Variants of an antibody Fv against a NUDIX hydrolase from Bacillales

The target was a NUDIX hydrolase from Bacillales, a member of a family best known for cleaving nucleoside diphosphates linked to other groups; the sequence used may be a single domain of the protein. Target sequence: MEYIQNMRKLIGHETLFTVGCGVMIVQNDELLLQHRIDEDSWCIPGGVMELGETFEETAKREALEETGLSIDRMELFGMYSGEDCYAEYSNGDKVYSVQVIFSAHSITGKLLQKGEESR

The site combined exposed strands, nearby loops and a short helical stretch. Acidic residues were prominent (D29, E30, D38, E39, D40, D84, E88), and among them lay aromatic and apolar side chains, including L31, L33, W42, F77, Y80, Y86, Y89 and V95. The binder was an antibody Fv, with VH and VL numbered sequentially along each chain. Starting sequences: VH: QVQLVESGAEVKKPGSSVKVSCKASGGIQGSSAISWVRQAPGQGPEWMGGIVTKKGIVKYAPKFQGRVTITADDFAGTVYMELSSLRSEDTAMYYCAKRDVDIPKAGFDVWGKGTTVTVSS VL: QSVLTQPPSVSAAPGQKVTISCSGSSSNFLGLMLSWYQQLPGTAPKLLIYDAKKRPSGIPDRFSGSKSGTSATLGITGLQTGDEADYYCGTIGIGFFKREVFGGGTKLTVL

Computed backbone of the complex, before any changes:
């Protein structure tokens, strides 16, 4: 989070590249989603890469933080870029976020019961 | 239960712009993801973009990027879609739609009745 | 140009069963949160099925959904003349800046 805030101080509303890393967790043919209450939406676990992280570290960190689950093994599902990865905020901020998505193959831990709902 | 109502039908000339509004009954409480979907005669629905109200996150389908602007008046509980440089191919029914936040993995289960935009010489 | 492919039409007699398919044209849109919509003439789409096989409240169980790989199927049993409509599949992308996609539609005729 501090990365984006620091970059906005330097570049204002100019378009910022970020890398978003997420992970698909499927059990019994059901995809695990997080209800982003502040955004009124459902999405896979994930978030923005911090400086110095690998894609895998970002995906594992975000999954643990958001769901309480540790990802033991995962594989690359896909990478997405370009116009589909663009967002514009009402304050004028603009972002292209390269998306790196993994599929989880083995996990440990217990699903968190507080904060954002997981399904 | 939120209900969505679009503004009235419009007839426009090629090259002009149209701005359609979508008002939620009882206003929009908290953040809400509202999408614009159009449907040309005899064709399937086509997602144009959406906005998360109060957060101001806007996403556009690539086909419409550069021509569509989606905004919200959070106080009025109204979302707007403006489409510029109109062409005859933009003649369609325009809907606003949303997902029920209480149903995980829901599709679009709340739709407005739609409004027609006709582009003709 | 739809990434989701549906047959343009299907037909069956009242009381029969019909199935409508929806298949992805790209592995990056696998339809993990696939929905089905019914559109009666002159109306907005109505959600029939979400998450490939779940019914919203008020949808009778003669409407069913299934998914296998990048393909999904809507089933309608006990076909009624009132089921004559266009049917669309729709899916959402799995990234953080999601893209929503619909199929081209299938016209169901009840003969």
């Amino acid at each position: 989070m501090e990365y984006i805030q620091n970059m906005r101080k330097l570049i204002g509303h100019e378009t910022l590249f970020t890398v978003g890393c997420g992970v698909m967790i499927v059990q019994n043919d059901e995809l695990l989603l997080q209800h982003r209450i502040d955004e009124d939406s459902w999405c896979i676990p994930g978030g923005v890469m911090e400086l110095g992280e690998t894609f895998e570290e970002t995906a594992k960190r975000e999954a643990l933080e958001e769901t309480g689950l540790s990802i033991d093994r995962m594989e690359l599902f896909g990478m997405y870029s370009g116009e589909d990865c663009y967002a514009e905020y009402s304050n004028g901020d603009k972002v292209y976020s390269v998306q790196v998505i993994f599929s989880a193959h083995s996990i440990t831990g217990k699903l968190l019961q507080k904060g954002e709902e997981s399904r | 239960q939120v209900q969505l109502v679009e503004s009235g039908a419009e007839v426009k000339k090629p090259g002009s712009s149209v701005k359609v509004s979508c008002k939620a009954s009882g206003g929009i409480q908290g953040s809400s993801a509202i999408s614009w979907v159009r449907q040309a005669p005899g064709q399937g629905p086509e997602w144009m973009g959406g906005i998360v109200t109060k957060k101001g996150i806007v996403k556009y389908a690539p086909k419409f990027q550069g021509r569509v602007t989606i905004t919200a008046d959070d106080f009025a509980g109204t979302v707007y879609m403006e489409l510029s440089s109109l062409r005859s191919e933009d003649t369609a029914m325009y809907y606003c739609a949303k997902r029920d936040v209480d149903i995980p993995k829901a599709g679009f289960d709340v739709w407005g009745k739609g409004t027609t935009v006709t582009v003709s010489s | 140009q739809s990434v989701l492919t549906q047959p343009p039409s299907v037909s069956a007699a009242p009381g029969q069963k019909v199935t409508i398919s929806c298949s992805g044209s790209s592995s990056n849109f696998l339809g993990l949160m696939l929905s089905w919509y019914q559109q009666l003439p002159g109306t907005a789409p109505k959600l029939l099925i979400y998450d490939a096989k779940k019914r919203p409240s008020g949808i009778p169980d003669r409407f069913s959904g299934s998914k296998s790989g990048t393909s999904a199927t809507l089933g309608i049993t006990g076909l009624q003349t009132g089921d004559e409509a266009d049917y669309y599949c729709g899916t959402i992308g799995i990234g953080f800046f999601k893209r929503e996609v619909f199929g081209g539609g299938t016209k169901l005729t009840v003969l």

In the starting model, VH lay over D38, E39, D40 and W42, with K105 of VH in a salt bridge with E30 of the target. VL reached L31, L33, F77 and Y80 through its first loop, and the strands around Y86 and S97 through F96 and F97. Each mutant was compared with the reference, meaning the best design up to that point. All structures, and all gains, losses and neutral results reported here, are computed estimates, not measurements.

The first mutant carried G to T at position 56 of VH and G to L at position 95 of VL. G56 made a backbone hydrogen bond with S90 of the target, while G95 only grazed Q99 and I101. The calculation placed the mutant level with the reference, which was kept. T56 retained the backbone bond and added side-chain contact with S90, and L95 packed against Y80, D84 and Q99, but V101 of VH lost H35. The added contacts brought no predicted gain, possibly because they were offset elsewhere.

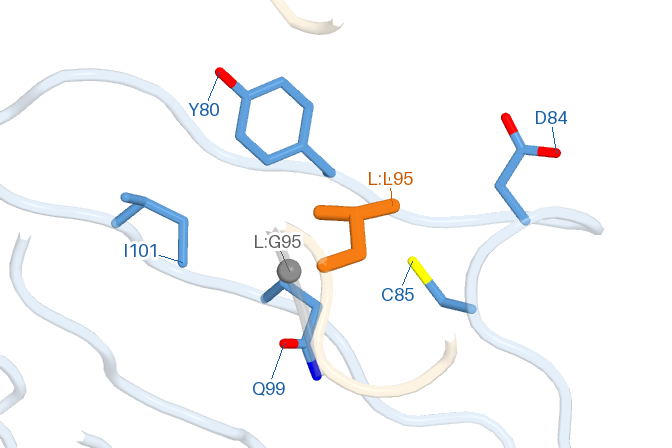
G to L at position 95 of VL, near Y80, D84, C85, Q99 and I101 of the target; old side chain gray, new one orange, target residues blue. Throughout, dashed lines are the polar contacts of just the one model drawn; the text counts only contacts that most of the models share.

The next mutant combined V to I at position 52 of VH with L to K at 30 and R to Y at 99 of VL. In the reference, V52 packed against E39, L30 against F77, and R99 formed a salt bridge with D84. This mutant was strongly disfavored by the calculation, and the reference stood. No dependable pose was obtained, so the new contacts are unknown. Tyrosine cannot replace the positive charge that R99 offered D84, which may have contributed, but the three substitutions were not separated.

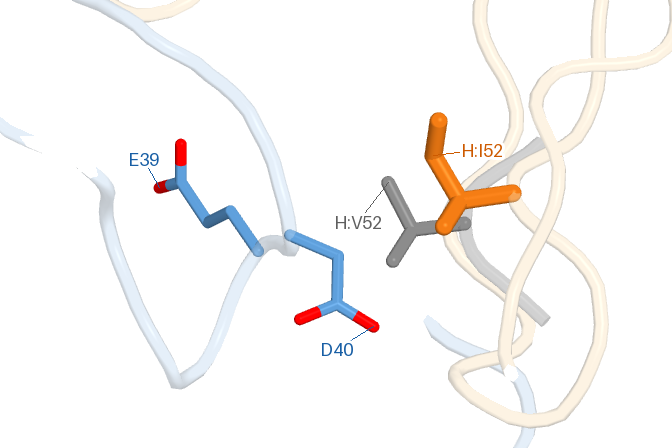
V to I at position 52 of VH, near E39 and D40 of the target.

Three substitutions came next: S to N at 31 and V to D at 101 in VH, and K to G at 98 in VL. S31 lightly touched D40, V101 packed against H35 and D40, and K98 lay against C43. The mutant was a poorer predicted binder than the reference, which was retained. Its pose was too uncertain to read contacts from. An aspartate at 101 would bring negative charge toward D40, a plausible but unisolated cost.

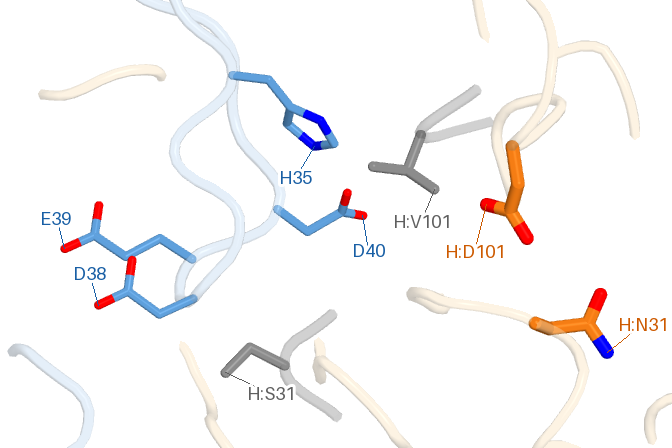
V to D at position 101 and S to N at position 31 of VH, near H35, D38, E39 and D40 of the target.

A further mutant changed K to N at 55 and I to T at 57, both in VH. K55 had packed against D38, and I57 against E39 and Y89. Predicted binding was essentially unchanged, and the reference stayed in place. N55 made only slight contact with D38 and T57 had no steady partner. The backbone bonds from G56 to S90 and from V58 to E88 disappeared, as did V101's contact with H35, while K105 gained W42. That gain may have offset part of the loss.

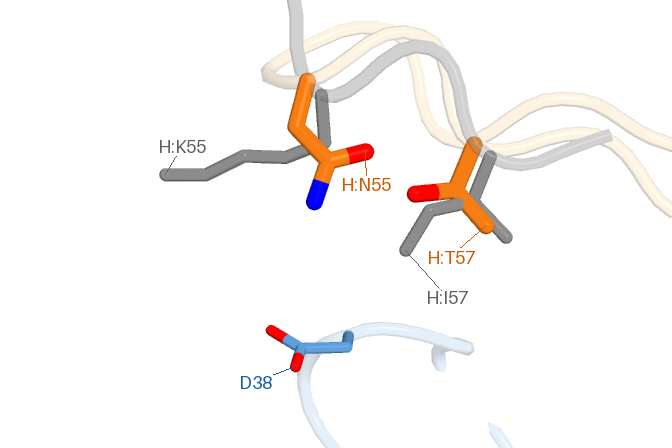
I to T at position 57 and K to N at position 55 of VH, near D38 of the target, with the old binder laid onto the new pose.

In the following mutant, V became R at position 52 of VH, and in VL N became I at 28 and F became S at 97. V52 packed on E39, N28 hydrogen-bonded to Y80, and F97 covered C85, Y86, A87, V95 and S97. The calculation disfavored this combination by a large margin, leaving the reference unchanged. The model gave no trustworthy placement. Isoleucine's side chain cannot hydrogen-bond to Y80 as N28 did, which could be one part of the loss.

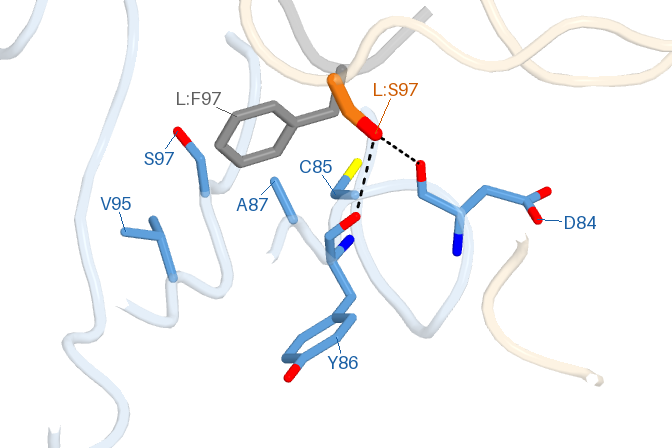
F to S at position 97 of VL, near D84, C85, Y86, A87, V95 and S97 of the target.

One mutant carried a single substitution, P to D at position 104 of VH, where P104 had packed against W42. It was disfavored relative to the reference, which was kept. The new contacts could not be assigned with confidence. In this setting, exchanging an apolar side chain for a charged one beside W42 probably cost favorable packing.

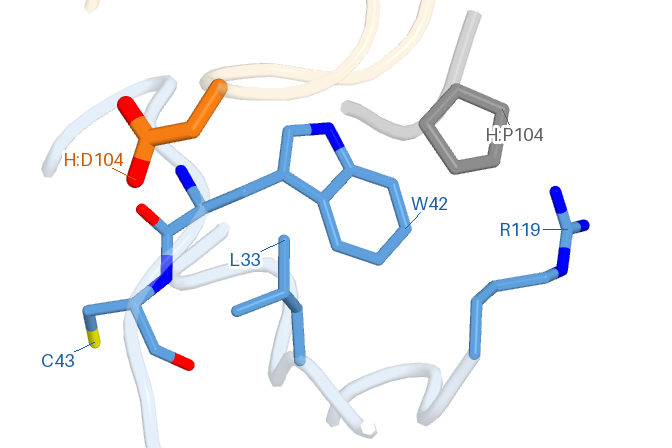
P to D at position 104 of VH, near L33, W42, C43 and R119 of the target, with the variant laid onto the earlier design's pose.

Position 57 of VH was then changed alone, from I to A, removing most of the side chain that had packed on E39 and Y89. The calculation neither favored nor disfavored the mutant, and the reference remained. A57 made only light contact with D38 and S90. The backbone bonds of G56 and V58 were lost, along with V101's contact with H35, but K55 formed a salt bridge with D38. This new charge pairing may have compensated for the lost contacts.

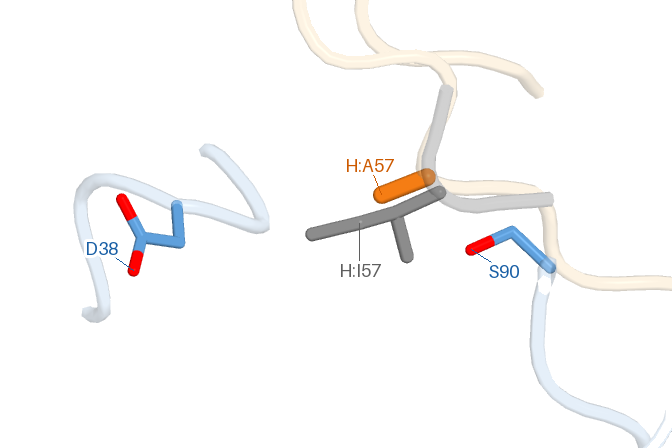
I to A at position 57 of VH, near D38 and S90 of the target, with the old binder laid onto the new pose.

Another mutant paired F to L at 96 with R to K at 99, both in VL. F96 had packed across G20, C21, G22, G46 and Q99, with a hydrogen bond from its own backbone to Q99; R99 had its salt bridge with D84. The mutant ranked about equal to the reference, which was not replaced. L96 barely reached Q99, and K99 only brushed D84 and Y86. The contacts do not explain why so much could be lost without a predicted penalty, although K99 did preserve the positive charge near D84.

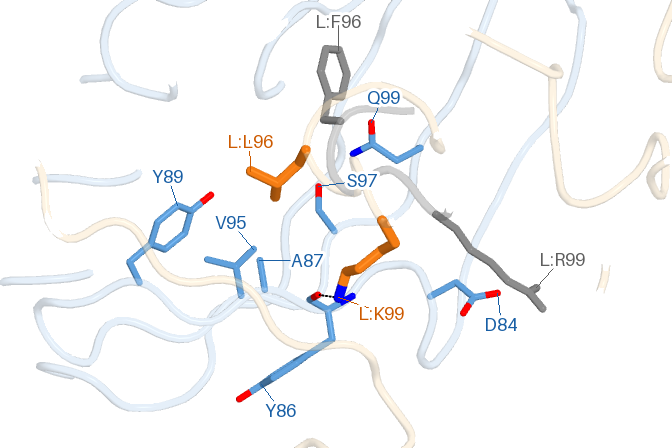
F to L at position 96 and R to K at position 99 of VL, near D84, Y86, A87, Y89, V95, S97 and Q99 of the target.

I to S at 57 of VH was next joined to F to P at 96 of VL, affecting the same I57 contacts with E39 and Y89 and the same broad F96 contacts. No meaningful difference from the reference was predicted, so it was kept. The pose shifted: S57 touched S90 lightly, P96 packed against S97, K105 of VH reached W42, and L32 of VL reached I44. These apolar contacts on L32 and W42 may have balanced the losses.

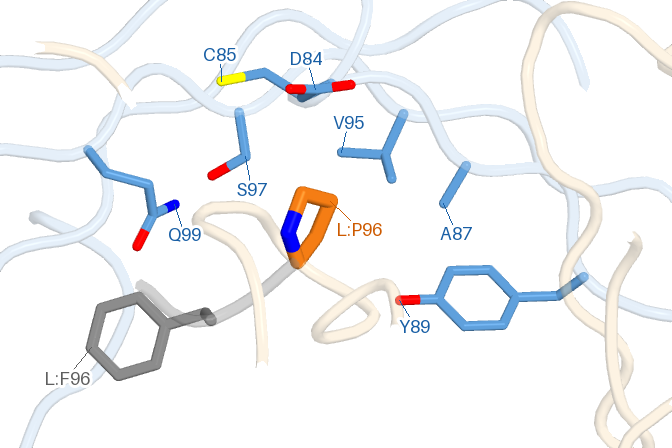
F to P at position 96 of VL, near D84, C85, A87, Y89, V95, S97 and Q99 of the target.

The next mutant had only I to V at position 94 of VL. I94 had made slight contacts with M24, I44, F77 and I101. The predicted result was neutral, and the reference was unchanged. V94 packed on Y80, while contacts elsewhere were exchanged, including loss of N28's packing on Y80. Neutrality fits the small size of the change, since both side chains are apolar and branched.

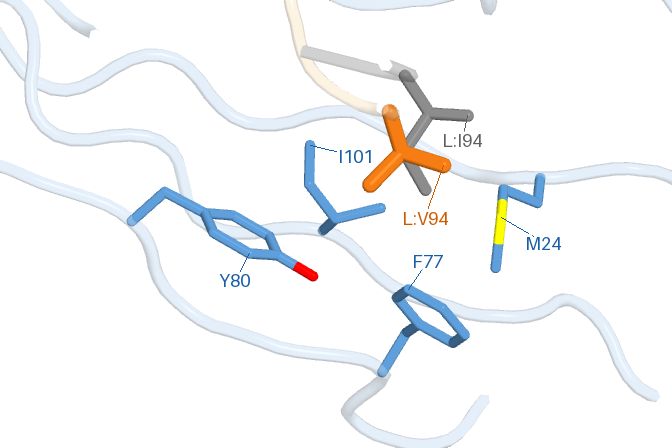
I to V at position 94 of VL, near M24, F77, Y80 and I101 of the target.

Two VH substitutions followed together: I to R at 57, replacing the residue against E39 and Y89, and P to W at 104, replacing the one against W42. The pair made a much poorer predicted binder, and the reference was retained. Without a reliable pose, the contacts offer no explanation. The positive charge of R57 might have been expected to suit E39, but any such benefit was not enough.

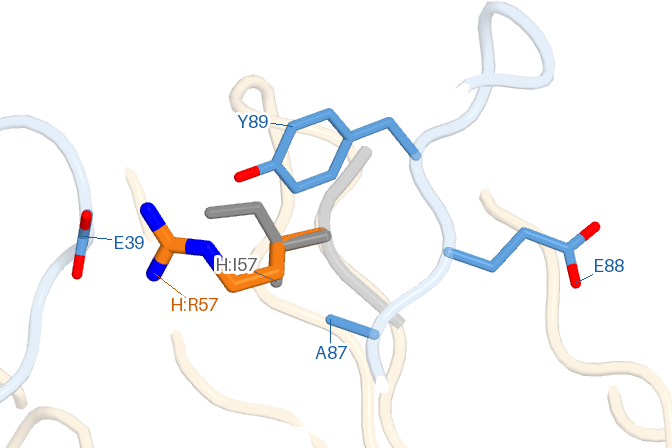
I to R at position 57 of VH, near E39, A87, E88 and Y89 of the target, with the variant laid onto the earlier design's pose.

P to D at 104 of VH then reappeared, now with M to L at 33 and G to I at 95 of VL. P104 packed on W42, M33 on L33 of the target, and G95 barely met Q99 and I101. This mutant was a better predicted binder and became the reference. In a shifted pose, D104 hydrogen-bonded to W42 but sat near the like-charged E117; L33 of VL packed on L33, W42 and R119; and I95 packed on I101. The added apolar contact from VL may have helped D104 to be accepted, since that substitution alone had been disfavored.

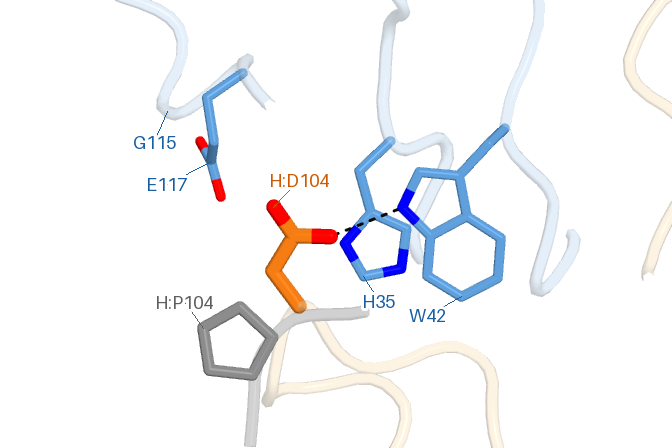
P to D at position 104 of VH, near H35, W42, G115 and E117 of the target, with the old binder laid onto the new pose.

On this new reference, K became H at 105 of VH and F became P at 97 of VL. K105 now only skimmed W42, whereas F97 still packed on C85, Y86, A87, V95 and S97. The calculation favored the mutant, which replaced the reference. H105 lightly touched W42 and R119, and P97 kept only slight contacts with D84, C85, Y86 and A87. Elsewhere, D104 gained a hydrogen bond to H35, S27 of VL packed on Y80, and L30 on F77. These gains may have outweighed the lost F97 packing, though neither substitution can be credited separately.

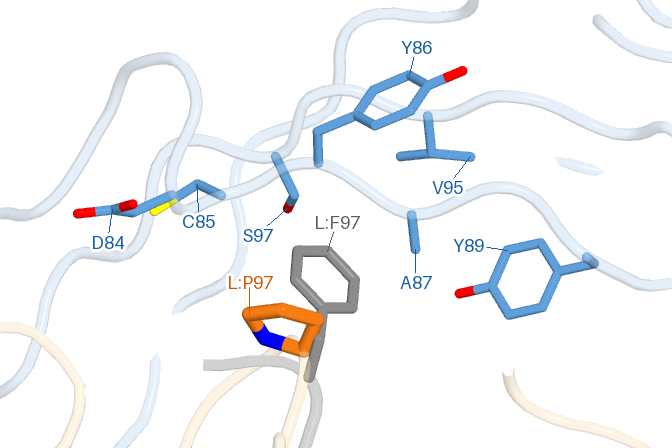
F to P at position 97 of VL, near D84, C85, Y86, A87, Y89, V95 and S97 of the target.

A single substitution, L to F at position 32 of VL, was then made where L32 packed on L31 of the target. It was again a better predicted binder, and this mutant became the reference. F32 packed on V26, E30 and L31, while K53 and K67 of VL each formed a salt bridge with D29. The larger aromatic surface probably helped, together with the new charge pairs.

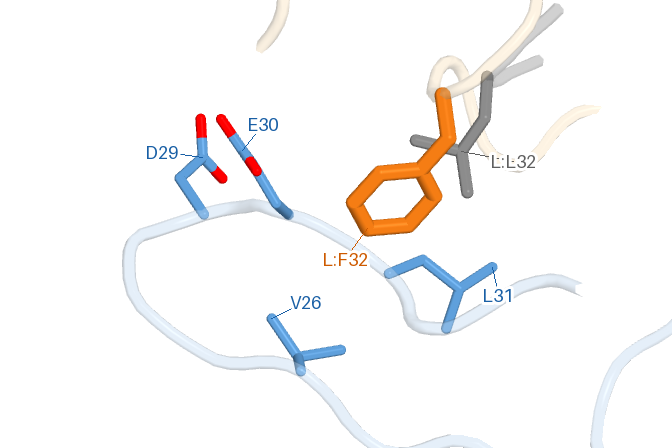
L to F at position 32 of VL, near V26, D29, E30 and L31 of the target.

A to T at 33 of VH was combined with S to E at 26 of VL. A33 packed on D40, and S26 lightly touched F77 and Y80. The mutant was disfavored, and the reference was kept. T33 did gain a hydrogen bond to D40, but E26 barely touched F77, and K98 of VL lost its salt bridge with E39. Another negative charge on an acidic site may have been unhelpful, though the two substitutions were not tested apart.

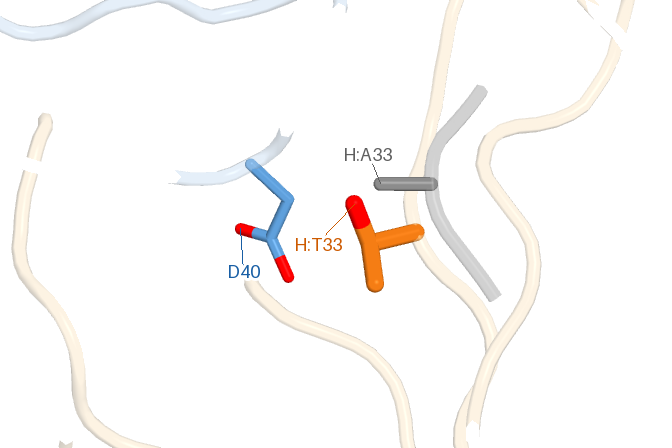
A to T at position 33 of VH, near D40 of the target.

The best design overall was therefore the L32F mutant, which also carried P104D and K105H in VH and M33L, G95I and F97P in VL. It was predicted to be a far better binder than the starting design, with moderate confidence in its modelled interface. Final sequences: VH: QVQLVESGAEVKKPGSSVKVSCKASGGIQGSSAISWVRQAPGQGPEWMGGIVTKKGIVKYAPKFQGRVTITADDFAGTVYMELSSLRSEDTAMYYCAKRDVDIDHAGFDVWGKGTTVTVSS VL: QSVLTQPPSVSAAPGQKVTISCSGSSSNFLGFLLSWYQQLPGTAPKLLIYDAKKRPSGIPDRFSGSKSGTSATLGITGLQTGDEADYYCGTIGIIFPKREVFGGGTKLTVL

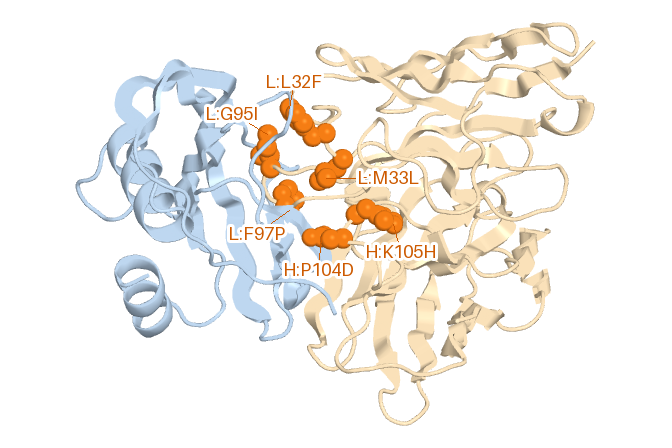
The whole final complex, with the target pale blue, the binder pale orange and the side chains that differ from the start shown as orange spheres.

Taken together, the predictions favor a binder that matches the target's acidic patches with positive charge and its apolar patches with well-filled side chains. In the final model, K55 and R99 of VH paired with D38 and D40, and K98, K53 and K67 of VL paired with E39 and D29. The clearest single lesson is at VL 32, where an aromatic side chain against V26 and L31 was favored over leucine. Leucine at VL 33 and isoleucine at VL 95 suit the apolar surface near L33, W42 and I101, but they were favored only as part of a group. Aspartate at VH 104 appears to depend on its surroundings: it was disfavored alone, then accepted with those partners, and finally contacted H35 and W42.

Some positions were forgiving. VH 57 tolerated T, A and S without a predicted change, and VL 94 accepted valine. VL 96 tolerated leucine and proline in the starting context, but F96 later covered the strands from C85 to Q99 and was not retested there. Proline at VL 97 belonged to a favored pair, whereas serine belonged to a strongly disfavored group, so the preference there remains open. The predictions advise caution with new acids near D40 or the F77 and Y80 region, and with changes to V52 of VH, although every such warning except the one for D104 alone comes from combined substitutions.